Researcher: A tryptophan sits in a strand at this site, on the gamma subunit of a bacterial 2-oxoglutarate ferredoxin oxidoreductase. Around it are a neighboring glutamate, a tyrosine and several prolines. The binder is a 65-residue minibinder.
Target sequence: MPENRASASMHHEVIIAGFGGQGVLTLGSTLAEAAVLEGREVVWTPAYGAEMRGGPSFCTVIVSSSAIGSPVVASADTAIIMDRLSLPKYQRQVRPNGALLVNSSLVDTAEITAAARWYAIRANHLAEEVGDARTANMVMLGAFLALTRLVRVEAVVEALRHTLPARRHHLIPLNEAALAAGDRALAASAV
Starting binder: MSENKIEVEIIETENSIILYVKLSLGGSEIINEMTVFSRSQKPDEVIKLFLEFIEYVIKEEEEEQ

This is the structural model for those sequences.
């Protein structure tokens, strides 16, 4: 029998950035919870500092097969950019061999200057097609999972039972549809 | 006096250690959280991560002045 986590080494650092109301923190906490369900070591660090009052929002997630030695993400393996105002700062915080995942419903891809490979997802448009514009964060998470395969979609769906109040569990199929829409969109956006 | 202060609440659950932090620098209150989901790390290892995180936050706030 193959060994579980010990047979595969992995370490992935993610920055998620956007604006209040876009579900940035929910995106990060759902990813973190899914990684825990798959037996990974995880550090989740939400926004800090005085400038985070109201408007801008960000968080970081570190997922590893082994103990995490530093909680700081100075250069990410993947940056998920939800809005136009987040792009200038956070595109500079992705490693050159990393990936930038951009919500092109709100971000003009002509403004991308990062050396990293980038992918454009019309997350707001796709969320509306799924049935609720508020699922744009799950569209972006679905695209992220298709890109990185960091955790299985099944673990994310189970994590939603932890991150959504019980009265909203009937919305899980909608969020699952949004995850699938993001997965399909990543395949179509590959340049 | 409006000095530098740190207040920490540490909550241990089955699979995580959650640190709620109130950090005040020169009277300005900064609130933050660090959540470590770990099945292998011990409390003293998580405390080391916390101290490194707080040092990083303090340095960033000082550079903004």
């Amino acid at each position: 029998m193959p060994e579980n986590r010990a047979s595969a080494s992995m370490h992935h650092e993610v920055i998620i950035a956007g604006f209040g109301g876009q579900g940035v923190l929910t995106l990060g906490s759902t990813l973190a919870e899914a990684a825990v369900l798959e037996g990974r070591e995880v550090v989740w660090t939400p926004a800090y500092g005085a400038e985070m009052r109201g408007g801008p929002s960000f968080c970081t997630v570190i997922v590893s097969s082994s103990a995490i030695g530093s909680p700081v993400v100075a250069s990410a393996d993947t940056a998920i950019i939800m809005d136009r105002l987040s792009l200038p700062k956070y595109q500079r915080q992705v490693r050159p061999n990393g990936a930038l995942l951009v919500n092109s419903s709100l971000v003009d891809t002509a403004e991308i200057t990062a050396a990293a490979r980038w992918y454009a997802i019309r997350a707001n448009h796709l969320a509306e097609e799924v049935g609720d514009a508020r699922t744009a964060n799950m569209v972006m998470l679905g695209a992220f999972l298709a890109l990185t395969r960091l955790v299985r979609v099944e673990a994310v769906v189970e994590a939603l039972r932890h991150t959504l109040p019980a009265r909203r569990h009937h919305l899980i199929p909608l969020n699952e549809a949004a995850l699938a829409a993001g997965d399909r969109a990543l395949a179509a956006s590959a340049v | 006096m409006s000095e530098n202060k740190i207040e920490v609440e540490i909550i241990e659950t089955e699979n995580s250690i959650i640190l709620y932090v109130k950090l005040s620098l020169g009277g300005s209150e900064i609130i933050n959280e660090m959540t470590v989901f770990s099945r292998s790390q011990k409390p003293d290892e998580v405390i080391k991560l916390f101290l490194e995180f707080i040092e990083y936050v303090i340095k960033e706030e000082e550079e903004e002045q």
How does the binder meet this surface, and how far can we trust the answers?

Modeller: Both the structures and the rankings are computed, not measured, so any of them may be mistaken. In the starting model, one binder strand and the loop after it lie near the target's Glu41, while a binder helix covers Tyr48 and the loop from Gly69 to Val72. This start is the first parent sequence.

Researcher: Trial 1 is S38D. Ser38 is in the binder's strand and hydrogen-bonds to the target's Glu41. What does an acid do there?

Modeller: S38D is disfavored by the calculation, and the parent sequence stays. The model finds no reliable placement for Asp38, so its contacts can't be read. A likely reason is charge: Asp38 puts a second negative group beside Glu41.

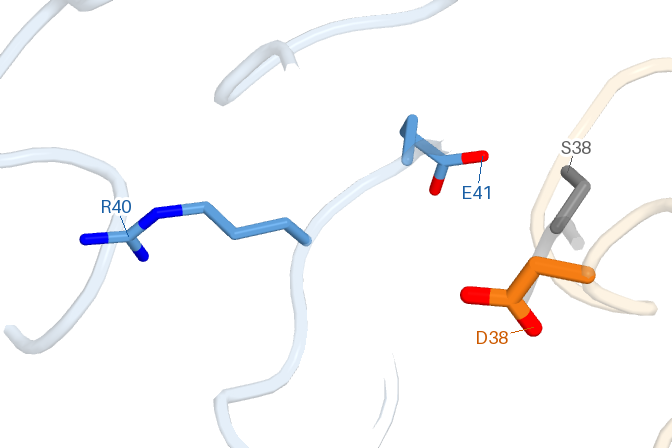
S38D laid onto the earlier pose, near the target's Arg40 and Glu41, with the old side chain gray, the new one orange and the target blue. Throughout, dashed lines are the polar contacts of just the one model drawn; some don't hold up in repeat predictions, and the text doesn't count them.

Researcher: Trial 2 is L49V, on the binder's helix, where Leu49 packs against the target's Gly69 and Ser70.

Modeller: The calculation disfavors this one too, so Leu49 remains. Val49 has no dependable pose. Valine is shorter than leucine, and probably fills the space over that loop less well.

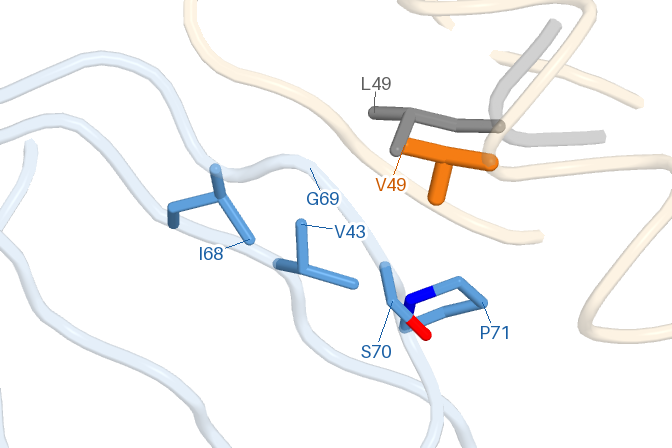
L49V beside the target's Val43, Ile68, Gly69, Ser70 and Pro71.

Researcher: Trial 3 is E52I, one helical turn further along. Glu52 rests on the target's Pro71.

Modeller: E52I is favored by the calculation and joins the parent sequence. Ile52 still packs on Pro71, and the binder's Arg39 gains a contact with the target's Gly39. Presumably a greasy side chain suits proline better than a charged one.

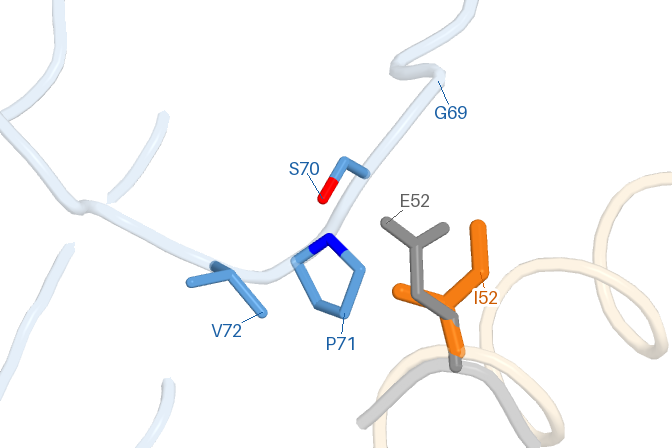
E52I beside the target's Gly69, Ser70, Pro71 and Val72.

Researcher: Trial 4 is E33M/L49F/I52L. Glu33, in the binder's strand, packs on the target's Pro46; the other two sit on the helix, over Gly69 to Pro71.

Modeller: Strongly disfavored by the calculation, so none of the three is kept. No trustworthy pose emerges for any of the new side chains, so the contacts neither explain the drop nor show which substitution causes it.

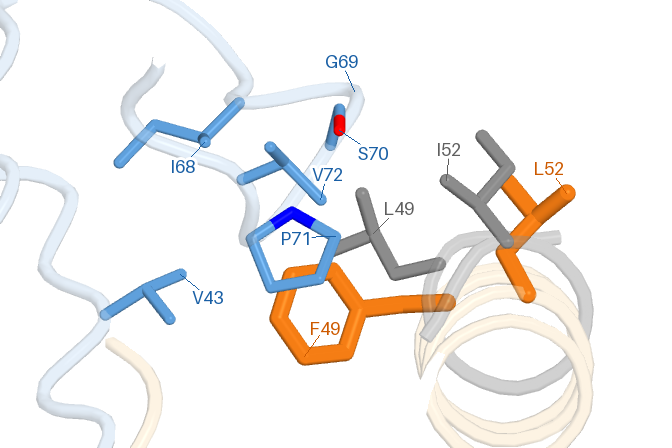
L49F and I52L beside the target's Val43, Ile68, Gly69, Ser70, Pro71 and Val72.

Researcher: Trial 5 is S28A/E33R/E64D. Do Ser28 and Glu64 touch the target at all?

Modeller: Not steadily, either before or after. The set is disfavored by the calculation, and the parent sequence is unchanged. Arg33 makes only loose contact with the target's Trp44, Thr45 and Pro46. Elsewhere, the backbones of the binder's Arg39 and Ser40 lose their hydrogen bonds to Glu41, and Gln41 leaves the target's Ala67. Those losses fit the result, but can't be pinned on one substitution.

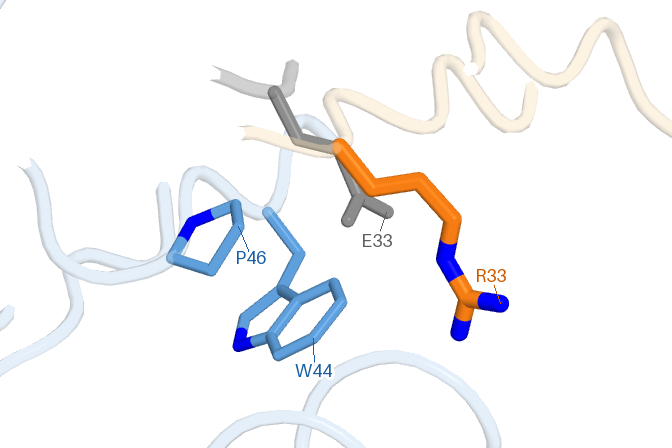
E33R beside the target's Trp44 and Pro46.

Researcher: Trial 6 is F37M/I52Y/E64R. Phe37, in the strand, packs on the target's Val36 and Val42 and pairs with Val42 backbone to backbone.

Modeller: This combination is disfavored by the calculation and isn't carried forward. Met37 keeps the backbone pairing and Val36 but loses its packing on Val42. Tyr52 still covers Pro71, and position 64 still makes no steady contact. The smaller contact at 37 may contribute, though the trial doesn't isolate it.

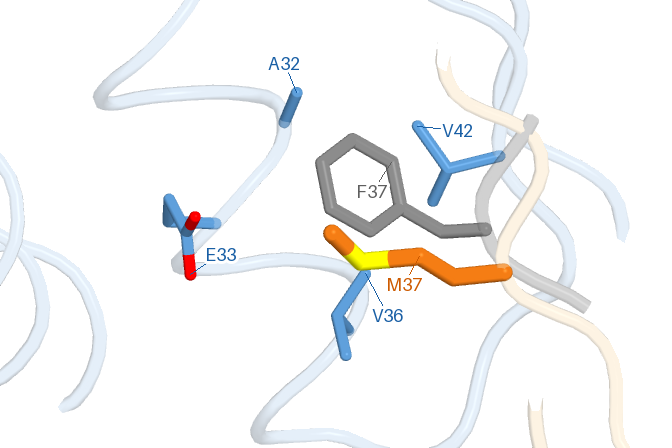
F37M beside the target's Ala32, Glu33, Val36 and Val42.

Researcher: Trial 7 is M34K/T35Q/Y56H. Met34 packs on the target's Val43 and Pro71, Thr35 pairs with Trp44 through the backbone, and Tyr56, on the helix, hydrogen-bonds to Tyr48 and packs on Tyr48 and Val72.

Modeller: The trio is favored by the calculation, and all three enter the parent sequence. The whole pose shifts. Lys34 now packs on Trp44, Gln35 hydrogen-bonds to Thr45 and packs on Thr45 and Pro46, and His56 keeps only Val72. The binder's Ile30 gains backbone pairing with Gly49 and packing on Ala50, while Phe37 gives up its pairing with Val42. Perhaps the longer polar chains suit the new alignment, but the credit can't be divided.

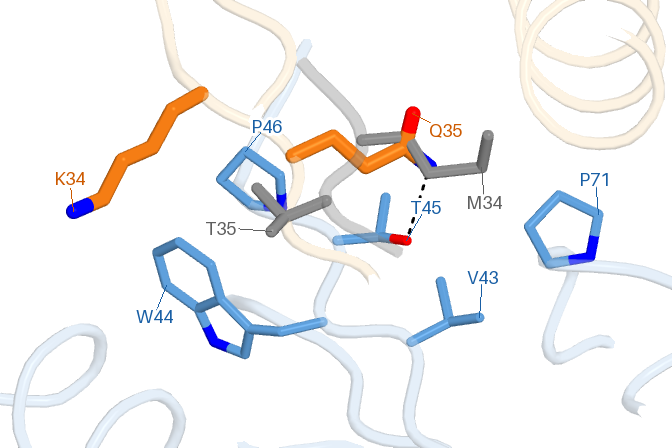
M34K and T35Q beside the target's Val43, Trp44, Thr45, Pro46 and Pro71.

Researcher: Trial 8 is E33H/S38N/E60D. In the shifted pose, Ser38 hydrogen-bonds to Glu41 and to the backbone of Val42, and Glu60, on the helix, hydrogen-bonds to Tyr48.

Modeller: Strongly disfavored by the calculation; the parent sequence stands. His33 still packs on Pro46, and Asp60 still reaches Tyr48. Asn38 changes most: it leaves Glu41 and Val42 and hydrogen-bonds to the backbones of Val36 and Arg40 instead. The bulkier amide may not fit where serine did, though three substitutions changed together.

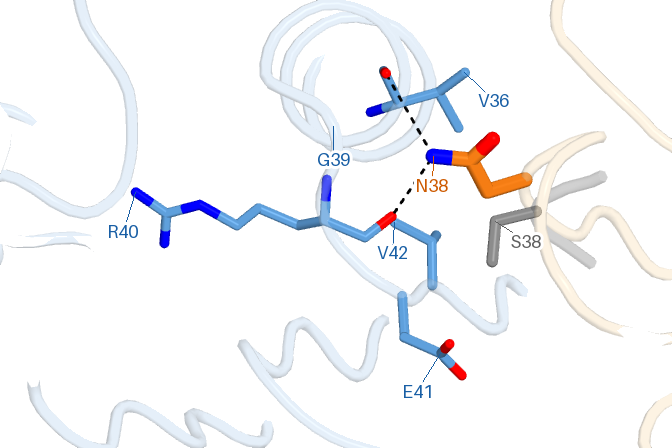
S38N beside the target's Val36, Gly39, Arg40, Glu41 and Val42.

Researcher: Trial 9 is E29I/I30M/S38L. Glu29 only grazes the target's Gly49 and Ala50, while Ile30 pairs with Gly49 and packs on Ala50.

Modeller: The calculation disfavors it, and nothing is adopted. Leu38 keeps the backbone pairing with Val42 but can't hydrogen-bond to Glu41 through its side chain, a plausible cost. Met30 trades Ala50 for Gly49, and Ile29 still makes only slight contact. A new salt bridge from the binder's Glu61 to the target's Arg53 doesn't rescue the set.

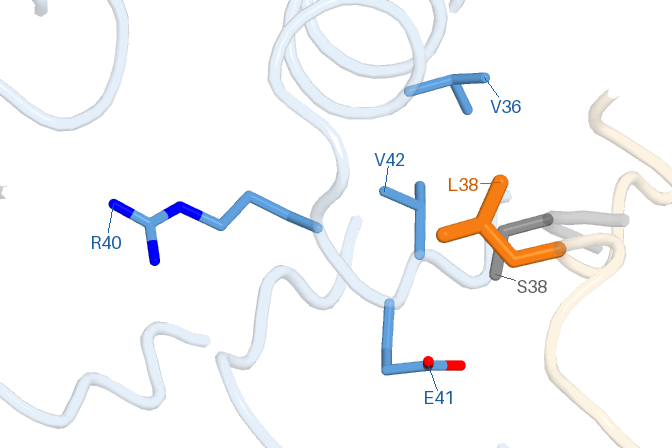
S38L beside the target's Val36, Arg40, Glu41 and Val42.

Researcher: Trial 10 is E29W/Q35N/L49Q. Leu49 now packs on Gly69, Ser70 and Pro71.

Modeller: This set is strongly disfavored by the calculation, so the parent sequence holds. Trp29 packs on the target's Met52. Asn35, a shorter amide, loses the hydrogen bond to Thr45. Gln49 gains one to the backbone of Ile68 but packs only on Pro71. Lost packing may outweigh that gain, but the substitutions aren't separated.

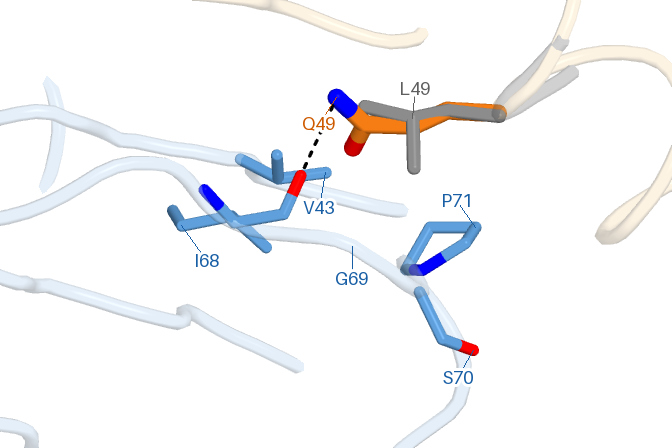
L49Q beside the target's Val43, Ile68, Gly69, Ser70 and Pro71.

Researcher: Trial 11 is I30L/S40R/L49S. Ser40, in the loop after the strand, hydrogen-bonds to Glu41.

Modeller: Again strongly disfavored by the calculation, and all three are dropped. Arg40 packs on Glu41 and Gly39 and hydrogen-bonds to Gly39's backbone. Leu30 keeps its pairing with Gly49 but loses Ala50. Ser49 hardly reaches the Gly69 loop, as expected of a small polar side chain, and Glu60 loses Tyr48. Which change matters most is unclear.

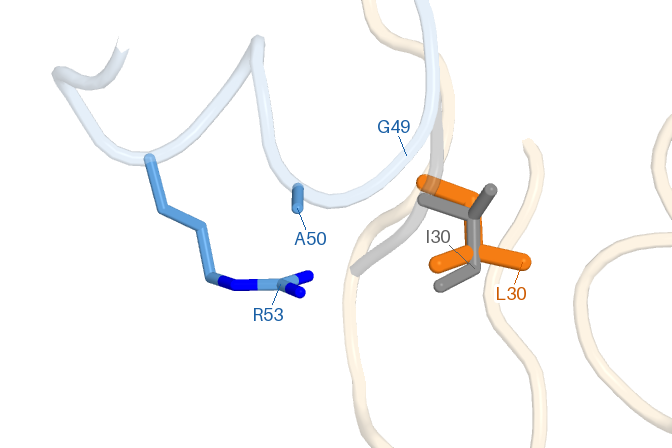
I30L beside the target's Gly49, Ala50 and Arg53.

Researcher: Trial 12 is E29Q/L49I/E61D. Glu61, on the helix, lightly touches Gly49 and Ala50.

Modeller: Disfavored by the calculation, so the parent sequence is kept. Ile49 holds Gly69 and Pro71 but loses Ser70. Gln29 packs on Met52, and Asp61 makes no steady contact. The binder's Gln35 also stops packing on Thr45, and Gln41 loses its hydrogen bond to Val42's backbone. Ile49's different branching may fit the loop less well, but that remains a guess.

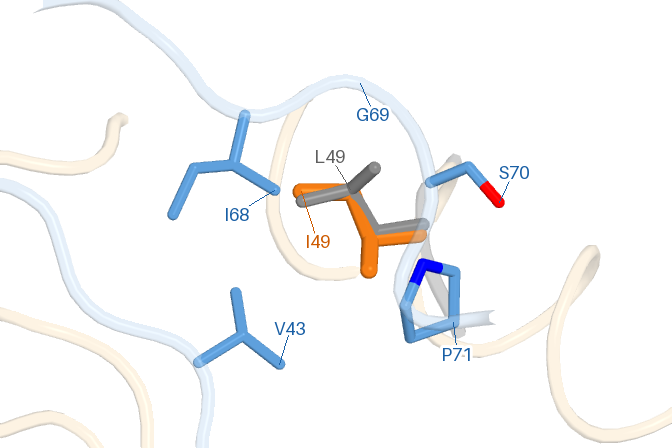
L49I beside the target's Val43, Ile68, Gly69, Ser70 and Pro71.

Researcher: Trial 13 is I30V/K34Y/L49A. Does an aromatic at 34 still meet Trp44?

Modeller: It does, yet the set is strongly disfavored by the calculation and goes no further. Val30 keeps its backbone pairing but loses Ala50. Ala49 only skims the loop, Ile52 comes off Pro71, and Glu60 loses Tyr48. Alanine's small size probably leaves the helix poorly packed, although its share can't be measured here.

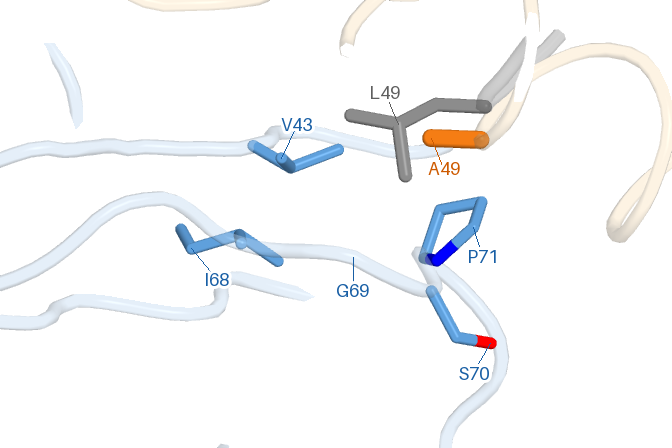
L49A beside the target's Val43, Ile68, Gly69, Ser70 and Pro71.

Researcher: Trial 14 is E33Y, alone. Glu33 still packs on Pro46.

Modeller: E33Y is strongly disfavored by the calculation, and Glu33 stays. Tyr33 has no reliable pose. Its bulk may be hard to place, but the contacts don't settle the matter.

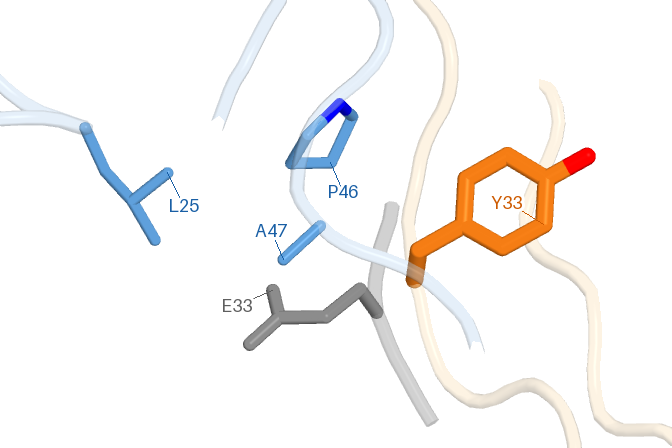
E33Y beside the target's Leu25, Pro46 and Ala47.

Researcher: Trial 15 is E29K/K34M, which puts a lysine at 29 and removes the one at 34.

Modeller: The pair is strongly disfavored by the calculation, leaving the parent sequence as it was. Met34 packs on both Trp44 and Pro46, so contact there isn't lost. But Lys29 makes no steady contact, and Ile30 loses both its pairing with Gly49 and its packing on Ala50. Lysine's positive charge may suit Trp44's ring in a way methionine can't match.

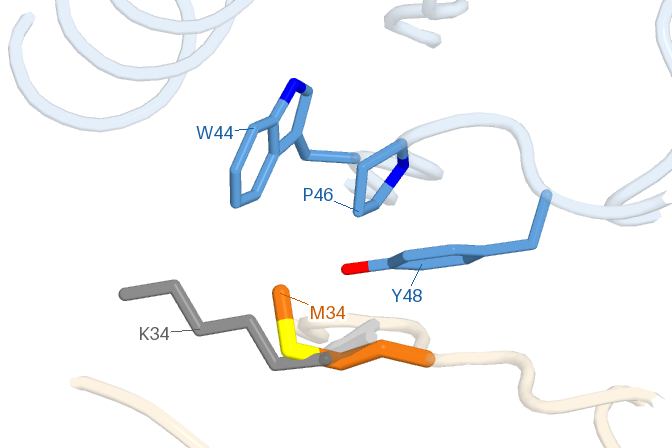
K34M beside the target's Trp44, Pro46 and Tyr48.

Researcher: Trial 16 is S38H/Q41K. Gln41, in the loop, hydrogen-bonds to the backbone of Val42.

Modeller: Strongly disfavored by the calculation; both original residues remain. Neither new side chain is placed with confidence. Histidine is much larger than serine, which may be part of the problem, but the two effects can't be separated.

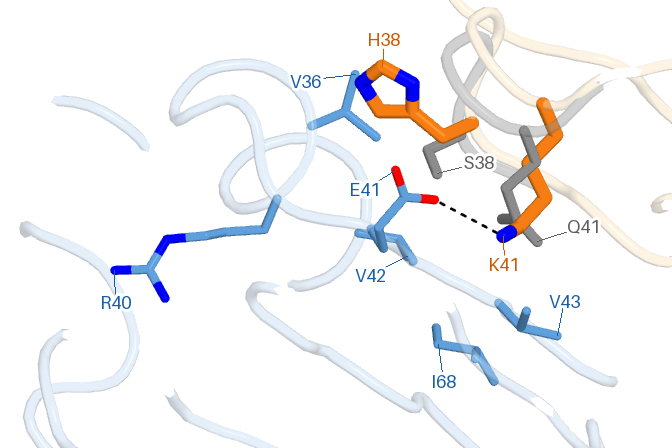
S38H and Q41K beside the target's Val36, Arg40, Glu41, Val42, Val43 and Ile68.

Researcher: Trial 17 is N15R/E45R. Asn15, in a loop, packs on the target's Val36, while Glu45, at the helix's start, makes no steady contact.

Modeller: This pair is favored by the calculation, and both arginines are carried forward. Arg15 packs on Val36 and Leu37, and Arg45 hydrogen-bonds to the backbone of Ile68. Ile30 loses Ala50, evidently a tolerable cost. Arginine's length probably helps both positions reach the target, but the trial doesn't rank them.

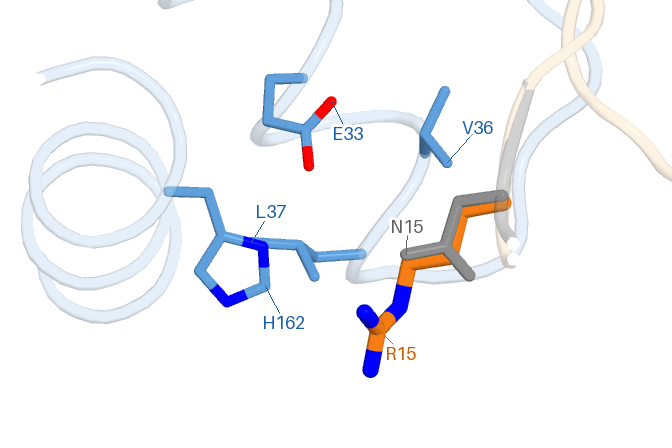
N15R beside the target's Glu33, Val36, Leu37 and His162.

Researcher: Which sequence stands at the end?

Modeller: The parent sequence from trial 17 is the best overall, strongly favored over the start by the calculation. It carries N15R/M34K/T35Q/E45R/E52I/Y56H.
Final binder: MSENKIEVEIIETERSIILYVKLSLGGSEIINEKQVFSRSQKPDRVIKLFLIFIEHVIKEEEEEQ

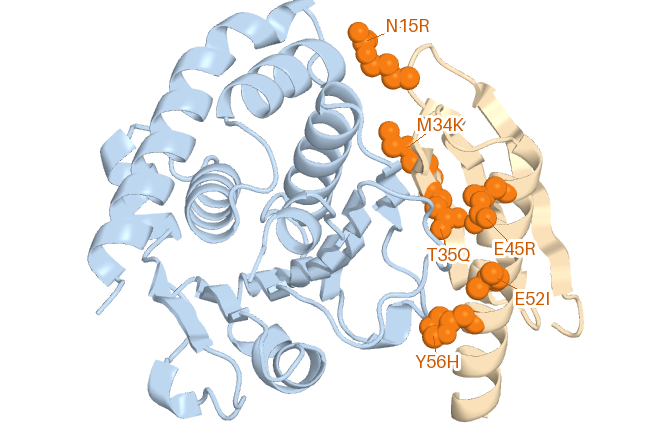
The whole final complex, target pale blue and binder pale orange, with the side chains that differ from the start as orange spheres.

Researcher: So what does this target want from a binder?

Modeller: The predictions favor a small hydroxyl at 38, beside Glu41. Asp fails there alone, and Asn, Leu and His fail in combinations. They favor leucine at 49, over Gly69 to Pro71: Val fails alone, and Phe, Gln, Ser, Ile and Ala fail in company. At 52, a greasy isoleucine beats glutamate against Pro71. Glu33 is best left alone, especially from tyrosine, though its contact with Pro46 doesn't explain why.

Other lessons are less certain. Lys34 on Trp44, Gln35 by Thr45 and His56 by Val72 arrived together, as did the long arginines at 15 and 45. Ile30, which pairs with Gly49, was never bettered, but its replacements were always tested in groups. What to avoid, then, is added negative charge near Glu41, and short or polar side chains at 49.